# A nanobody at the surface of UPF0102 protein E6Q06_03915

The target was UPF0102 protein E6Q06_03915 from Candidatus Moranbacteria bacterium.

Target sequence: MWNSADIGRAGEDAAAKHLTAHGYRIRERNYANIRGIRLGEIDIVAERKGEIVFVEVKAVFLDSGKESRLPEWQVNRSKLRKMEKAAGAYLKERKIEDRDYSFDVVAVTFRPGKEPEIRHLDHVFFS

Starting nanobody, numbered sequentially along the chain: QVQLQESGGGLVQAGGSLRLSCAASGNTDSIDAMGWYRQAPGKEREFVAAIKKGGNTKYADSVKGRFTISRDNAKNTVYLQMNSLKPEDTAVYYCASNGVDYWGQGTQVTVSS

The predicted pose of the binder on its target:
Amino acid sequence: MWNSADIGRAGEDAAAKHLTAHGYRIRERNYANIRGIRLGEIDIVAERKGEIVFVEVKAVFLDSGKESRLPEWQVNRSKLRKMEKAAGAYLKERKIEDRDYSFDVVAVTFRPGKEPEIRHLDHVFFS
Amino acid sequence: QVQLQESGGGLVQAGGSLRLSCAASGNTDSIDAMGWYRQAPGKEREFVAAIKKGGNTKYADSVKGRFTISRDNAKNTVYLQMNSLKPEDTAVYYCASNGVDYWGQGTQVTVSS
């Protein structure tokens, strides 16, 4: 039986494995700004083809018989704004403010006895 | 609150051209970036191109030099001119806005050899 923390950790592990298999290099996981102001968290910070990629991971566990409706396309707008601010803080803290960057969403579905189902949306754009 | 409607898909021979349109309606004042993704059978949905109100564009490597995105801000419409089409471009093309706040229903593009 899986609790929500176990699902979240397994989801991030599966997302990191997926990203590595697809040519991404993992830079950091679970980044949070440490300066008194909470700007949000970034689940995975990766790099590919010279671009920094900030990744939101969504994970669910589905019993057999349930439909696989992954919400990777329904990213919360407030969450994206927080991610953008946290991304800015990351780039500043790591002194790489001149790097190109983008945002990805990785959705992970777990089912008993099966490999995780991965859906990956690259280059999510917002203002 | 925002609806996106794609049009212009269809069947075309390799080497041919198509122009897709995506018209945004509803509460469009907050829309800054619009763009296109595509999904071929058995594949992940992938980024194709995007354009901001200011005119800045971004393209996937696989379409650079062949596809051109443009927008008419007065009509809240973006266009994707697709030239030199290849069978590998066959997919459902989806319009999206402001991250992934809103999606169209998709338009099929089929490129025959």
């Amino acid at each position: 039986m899986w609790n929500s923390a176990d699902i979240g950790r397994a989801g991030e592990d599966a997302a990191a494995k997926h990203l590595t298999a697809h040519g991404y290099r993992i830079r950091e996981r679970n980044y949070a700004n440490i300066r008194g102001i909470r700007l949000g968290e970034i689940d995975i910070v990766a790099e590919r083809k010279g671009e920094i990629v900030f990744v939101e991971v969504k994970a669910v566990f589905l019993d057999s018989g349930k439909e696989s409706r992954l919400p990777e396309w329904q990213v919360n707008r407030s969450k994206l704004r927080k991610m953008e601010k946290a991304a800015g803080a990351y780039l500043k803290e790591r002194k790489i403010e001149d790097r190109d960057y983008s945002f990805d969403v990785v959705a992970v579905t777990f089912r008993p006895g099966k490999e995780p189902e991965i859906r990956h949306l690259d280059h999510v754009f917002f203002s | 609150q925002v609806q996106l409607q794609e049009s212009g898909g269809g069947l075309v021979q390799a080497g041919g051209s198509l122009r897709l349109s995506c018209a945004a309606s509803g509460n469009t004042d907050s829309i800054d970036a619009m763009g296109w993704y595509r999904q071929a059978p058995g594949k992940e949905r992938e980024f194709v191109a995007a354009i901001k109100k200011g005119g800045n564009t971004k393209y996937a490597d696989s379409v650079k030099g062949r596809f051109t995105i443009s927008r008419d801000n007065a009509k809240n419409t973006v266009y994707l001119q697709m030239n030199s089409l290849k069978p590998e471009d066959t997919a459902v093309y989806y319009c999206a806005s402001n991250g992934v706040d809103y999606w169209g229903q998709g338009t099929q593009v089929t490129v025959s050899s």

All structures and effects described here were computer predictions, not measurements.

## The CDRs and the target's C-terminal loop

Per the model, Met34Tyr in CDR1 probably left recognition of the target intact. Methionine had made no steady contact, and tyrosine only grazed target Phe125. Binder Asp32 gained a salt bridge to target Arg77 and binder Tyr37 reached Phe125, but binder Val100 left target Val124. The starting design remained the template, meaning the best design so far.

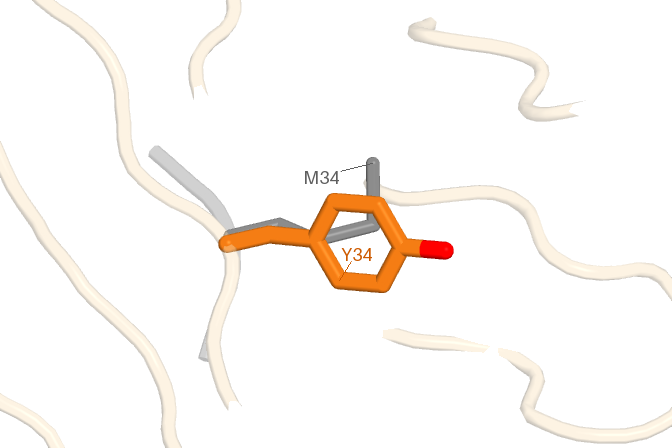
Met34Tyr, with no target residue near enough to draw; close-ups show old side chains in gray, new ones in orange and target residues in blue. Here and below, any dashes link polar atoms that lie close in one sampled model; some don't hold up in repeat predictions, and the text doesn't count them.

From what the model said, Ser30Glu in CDR1 with Gly99Leu in CDR3 likely diminished binding. Ser30 had brushed target Arg77, and Gly99 target Val124 and Phe125. The mutant could not be placed reliably, so no contacts explained the loss, and it was dropped.

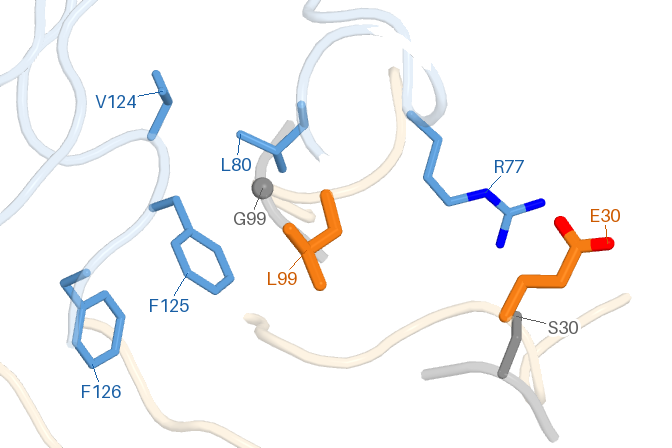
Ser30Glu and Gly99Leu with target Arg77, Val124 and Phe125.

With Lys58Arg in CDR2 and Gly99Ser, the binder's predicted hold tightened. Arg58 gave up lysine's salt bridge to target Glu51 and its packing on His123. Ser99, however, packed against target Val124 and Phe125 and hydrogen-bonded to the Phe125 backbone, partly through its own main chain. Binder Ala33, Tyr37 and Ala96 also closed on Phe125. The contacts suggested that serine mattered more, although the mutations came together. This mutant became the template.

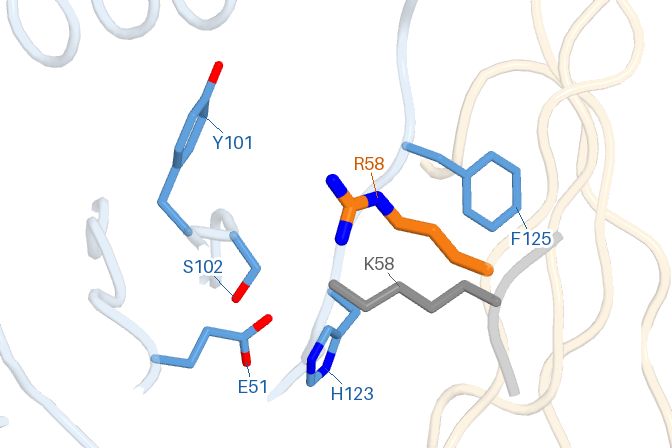
Lys58Arg with target Glu51, Tyr101 and His123.

Per the model, Ala50Ser in CDR2 with Asn98Asp in CDR3 probably impaired recognition. Position 50 stayed against target Phe125, but Asp98 lost asparagine's packing on target Phe126, and binder Ser99 lost its packing and a hydrogen bond. The new charge may have unsettled CDR3. Neither mutation was kept.

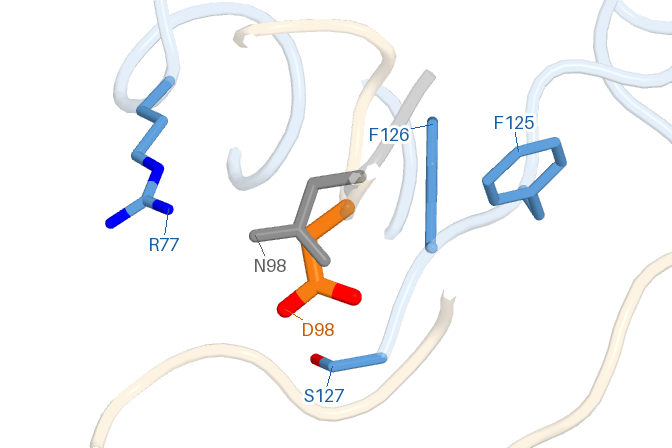
Asn98Asp with target Arg77, Phe125, Phe126 and Ser127.

Met34Tyr with Val100Leu in CDR3 likely diminished binding sharply, from what the model said. Met34 had skimmed target Phe125, while Val100 had rested on Leu80 in a target helix. The longer leucine may not have fitted there, but no trustworthy complex emerged to show it. The template stood.

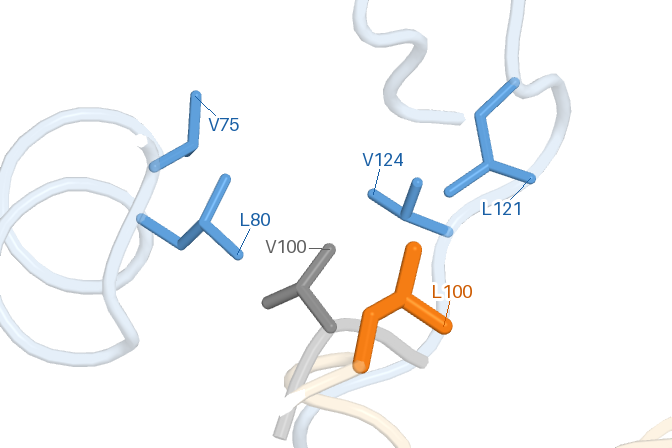
Val100Leu, laid onto the earlier pose, with target Val75, Leu80, Leu121 and Val124.

With Asn98Gly alone, the predicted hold loosened greatly, and the mutant was discarded. Asparagine had packed on target Phe126, whereas the glycine version found no dependable placement. Removing the side chain probably cost both that contact and some definition of the loop's shape.

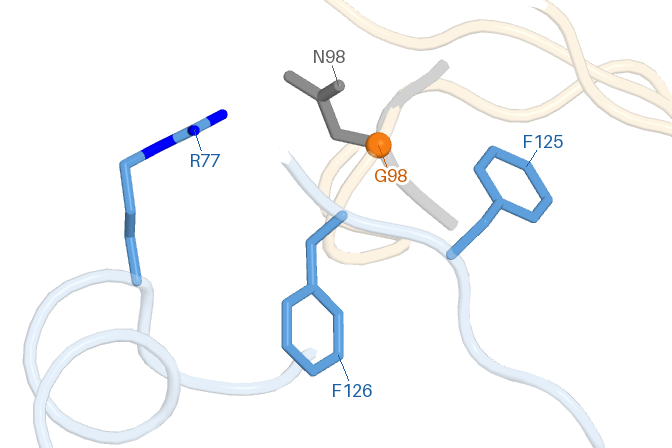
Asn98Gly with target Arg77, Phe125 and Phe126.

## Around target Phe125 and Arg77

Per the model, Gly35Ile in CDR1 with Asp101Asn in CDR3 probably impaired recognition. Neutral asparagine could not keep aspartate's salt bridge to target Arg77, and isoleucine added bulk where glycine had bordered target Phe125. The binder shifted: its Ala33 and Tyr37 left Phe125, while CDR2 met target Phe126. The pair was set aside.

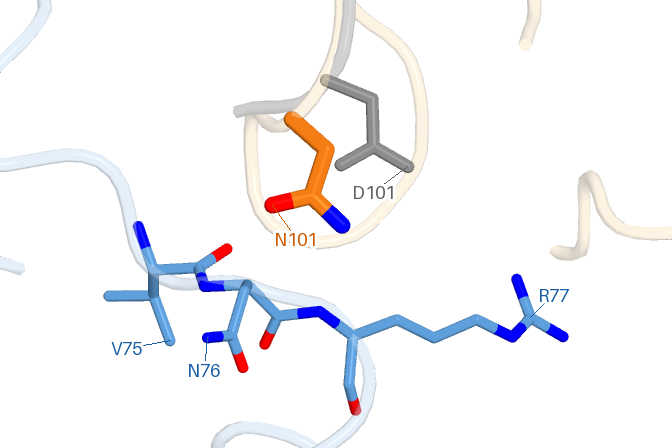
Asp101Asn with target Val75, Asn76 and Arg77.

From what the model said, Ala50Trp with Ser99Ala likely diminished binding, so the template stayed. Trp50 traded packing on target Phe125 for Phe126 and a hydrogen bond to the His123 backbone. Ala99 lost serine's hydrogen bonds and packed on target Leu80 instead. Binder Tyr37, Phe47 and Ala96 all left Phe125, perhaps because tryptophan crowded out its ring.

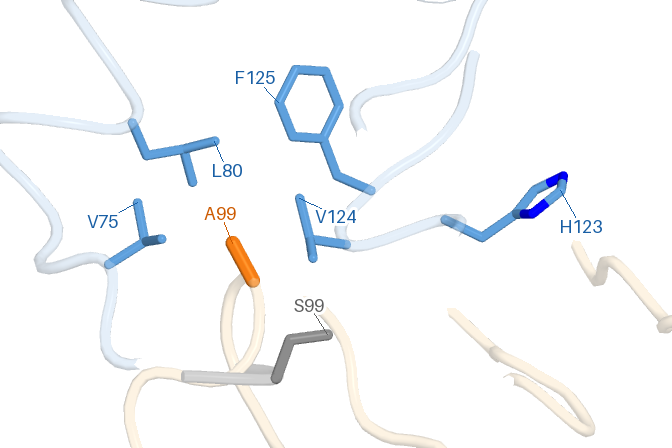
Ser99Ala with target Leu80, Val124 and Phe125.

With Ser99Lys and Asp101Gly, the predicted hold loosened drastically, and neither was retained. No credible complex was found. The pair replaced the serine bonded to target Phe125 and removed the acid paired with target Arg77, making CDR3 more positive beside a basic helix, a plausible mismatch.

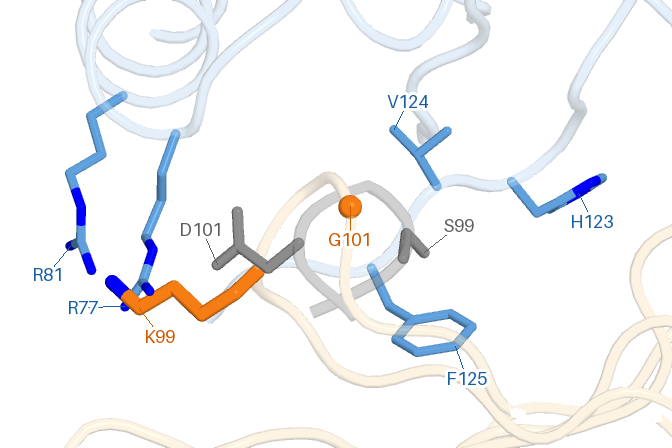
Ser99Lys and Asp101Gly, laid onto the earlier pose, with target Arg77, Arg81 and Phe125.

Per the model, Ala33Gly with Gly35Ser, both in CDR1, probably impaired recognition. Ala33 had packed on target Phe125 and Gly35 had grazed it, but neither replacement made steady contact. Binder Tyr37 and Phe47 also left that ring as CDR2 engaged target Phe126. Even small changes seemed able to disturb this pocket, and the template was unchanged.

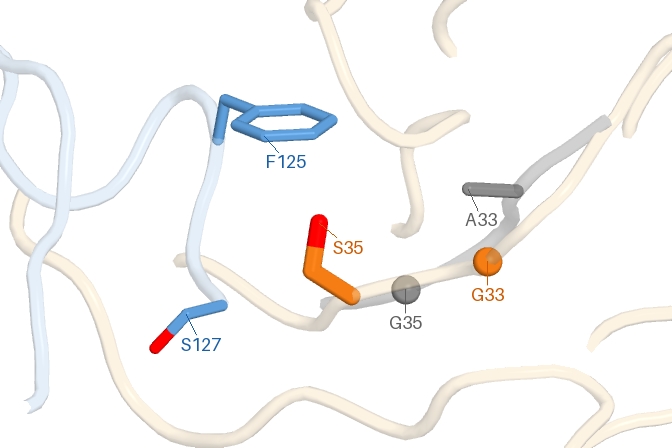
Ala33Gly and Gly35Ser with target Phe125 and Ser127.

Lys52Arg in CDR2 with Asn98Val likely diminished binding, from what the model said. Lysine had just reached target Ser127; arginine packed on Phe126 and hydrogen-bonded to its backbone. Val98 met target Val124 in place of Phe126. The binder moved, pulling its Ala33 and Tyr37 off Phe125. Once more, contacts with Phe126 apparently failed to compensate, and the mutant was dropped.

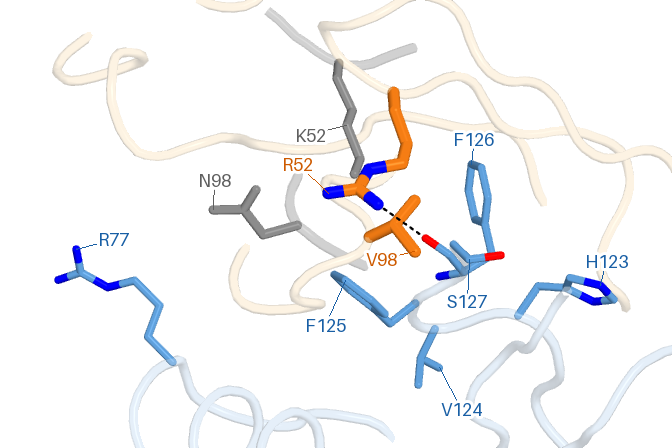
Lys52Arg and Asn98Val with target Val124, Phe125, Phe126 and Ser127.

With Met34Tyr alone, now on the template carrying Arg58 and Ser99, the predicted hold tightened. Tyrosine, like methionine, only skimmed target Phe125. Binder Asn98 gained packing on target Arg77, while binder Asp32 left target Ser127. These contacts hardly explained the gain, which may have been indirect and evidently depended on the surrounding sequence. This mutant became the template.

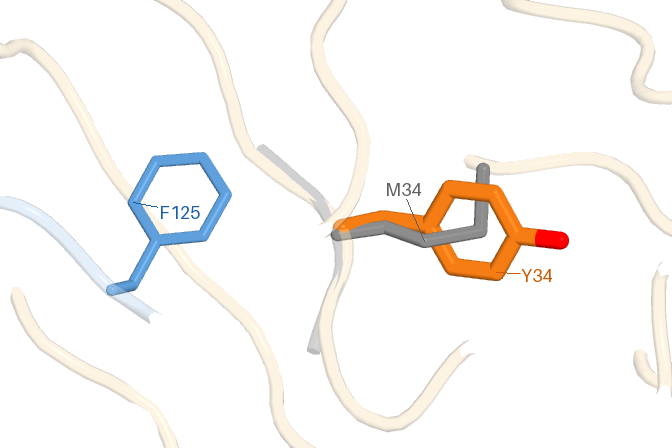
Met34Tyr with target Phe125.

## CDR3 and the flanking contacts

Per the model, Ser99Gly probably impaired recognition severely. Glycine made no steady contact, losing the packing on target Val124 and Phe125 and the hydrogen bonds to the latter. Binder Asn98 also left target Arg77. This reversal isolated serine's contribution, suggesting that its small polar side chain anchored CDR3 along the target's backbone. Ser99 stayed.

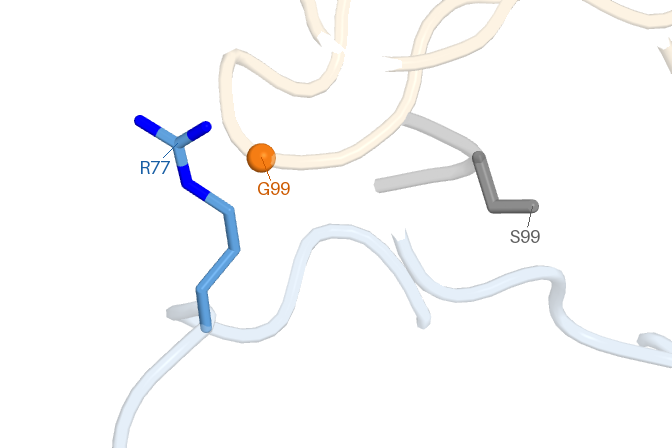
Ser99Gly with target Arg77, the old binder laid onto the new pose.

From what the model said, Asn98Thr likely diminished binding steeply. Asparagine had been packing on target Arg77, and the threonine mutant had no reliable placement. With aspartate, glycine and valine also appearing only in poorer mutants, the position seemed to need asparagine's particular shape and neutral amide, which the template kept.

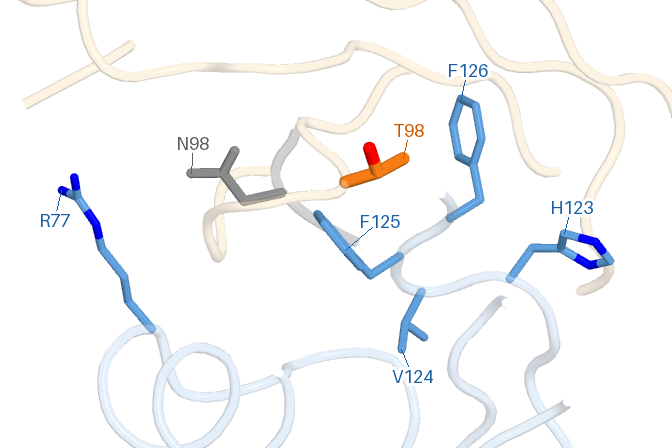
Asn98Thr with target Arg77, Phe125 and Phe126.

With Arg58Gln and Asp101Leu, the predicted hold loosened greatly. In this template, Arg58 formed a salt bridge with target Glu51 and a hydrogen bond to the Tyr101 backbone; glutamine merely brushed target His123. Binder Asp101 had lain against target Arg77, whereas leucine made no steady contact. Losing complementary charge at both sites probably contributed, and the pair was rejected.

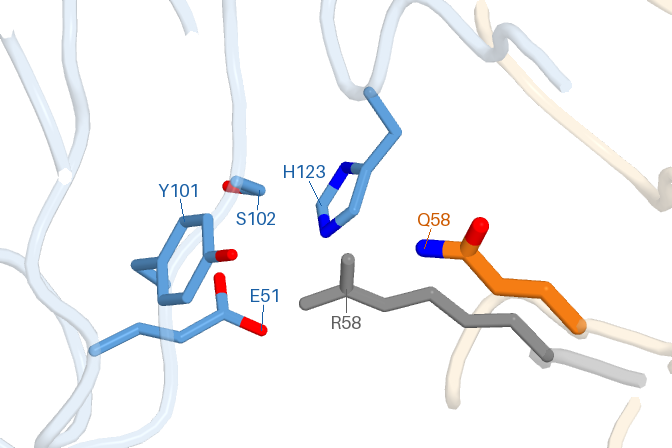
Arg58Gln with target Glu51, Tyr101 and His123.

Per the model, Ala50Val with Ser99Ala probably impaired recognition badly. Val50 still packed on target Phe125. Ala99 kept the main-chain hydrogen bond to that residue but lost the other bond and the packing, pointing to a role for serine's hydroxyl, though valine's bulk could have shared the blame. The template stood.

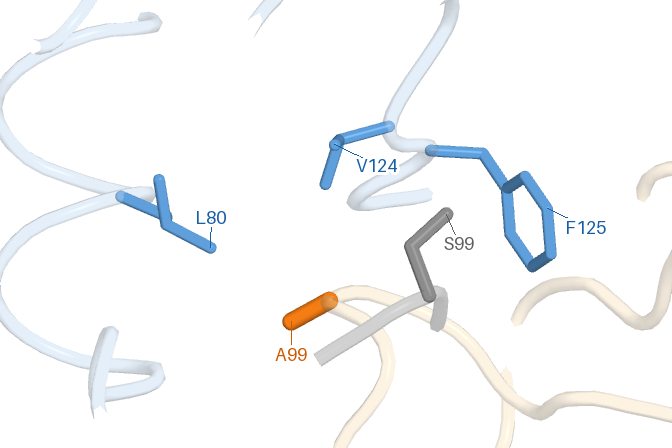
Ser99Ala with target Leu80, Val124 and Phe125, the old binder laid onto the new pose.

Arg58Pro with Val100Thr likely diminished binding heavily, from what the model said, and was discarded. Proline could not replace arginine's bonds to target Glu51 and Tyr101, and threonine put a hydroxyl where valine had packed on target Val75. Without a convincing complex, the effects could not be separated.

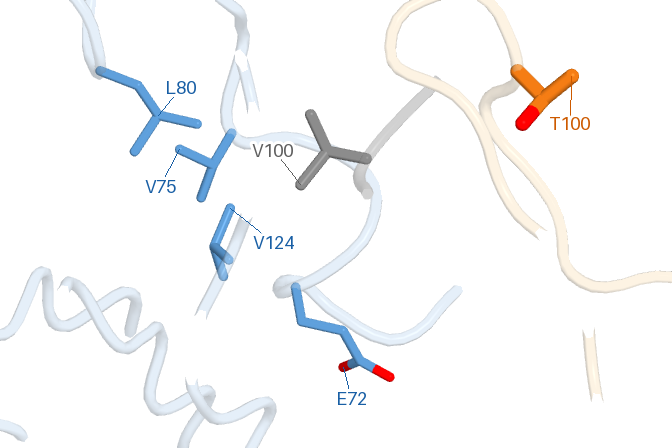
Val100Thr, laid onto the earlier pose, with target Val75, Leu80 and Val124.

With Asp32Gln in CDR1 and Val100Leu, the predicted hold loosened sharply, leaving no dependable placement. Glutamine removed the charge behind salt bridges to target Arg77 and Arg81, while leucine enlarged the side chain against target Val75. Either could have been responsible, and neither was kept.

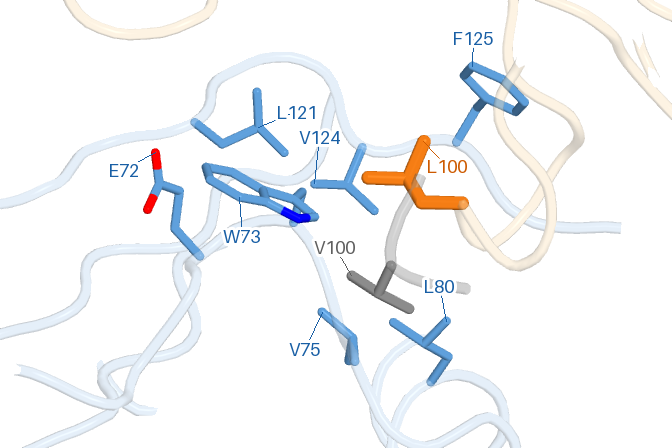
Val100Leu with target Val75, Leu80 and Val124.

Per the model, Ala50Ser with Ala96Ser in CDR3 probably enhanced recognition. Ser50 maintained packing on target Phe125, and Ser96 packed on it where alanine had only grazed it. Binder Asp32 regained target Ser127, and binder Val100 met target Asn76. The slightly larger side chains may have fitted the ring more snugly, although neither was tested alone. Both were carried forward.

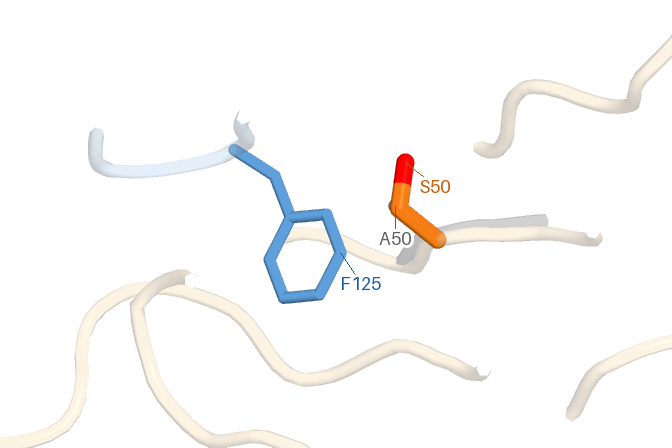
Ala50Ser with target Phe125.

## The whole interface

That mutant was the best overall, carrying Met34Tyr, Ala50Ser, Lys58Arg, Ala96Ser and Gly99Ser. It was predicted to bind far better than the start, with moderate confidence in its interface.

Final sequence: QVQLQESGGGLVQAGGSLRLSCAASGNTDSIDAYGWYRQAPGKEREFVASIKKGGNTRYADSVKGRFTISRDNAKNTVYLQMNSLKPEDTAVYYCSSNSVDYWGQGTQVTVSS

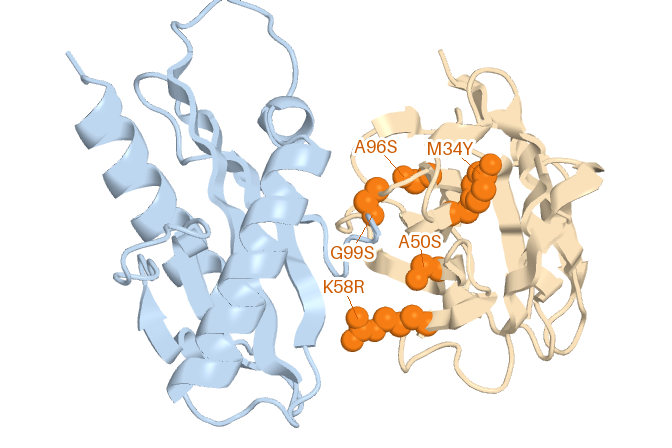
The final complex, with the target pale blue, the binder pale orange and side chains differing from the start as orange spheres.

The predictions favored enclosing target Phe125 with small side chains at binder positions 33, 50, 96 and 99, backed by framework aromatics Tyr37 and Phe47, which also hydrogen-bonded to the target backbone around Asp122. Binder Ser99 and Asn98 had the clearest support from single mutations, and Tyr34 helped on the template with Arg58 and Ser99.

Around this core, the predictions favored complementary charges: binder Asp32 and Asp101 facing the target's Arg77–Arg81 helix, and binder Arg58 facing target Glu51. Compact, hydrophobic Val100 suited the patch near target Val75 and Leu80. These preferences rested on paired mutations and were less certain.

The changes to avoid, as modelled, were bulk at binder positions 35, 50, 99 or 100, replacement of Asn98 or Ser99, loss of the flanking charges, and any shift that traded the enclosure of target Phe125 for contact with Phe126.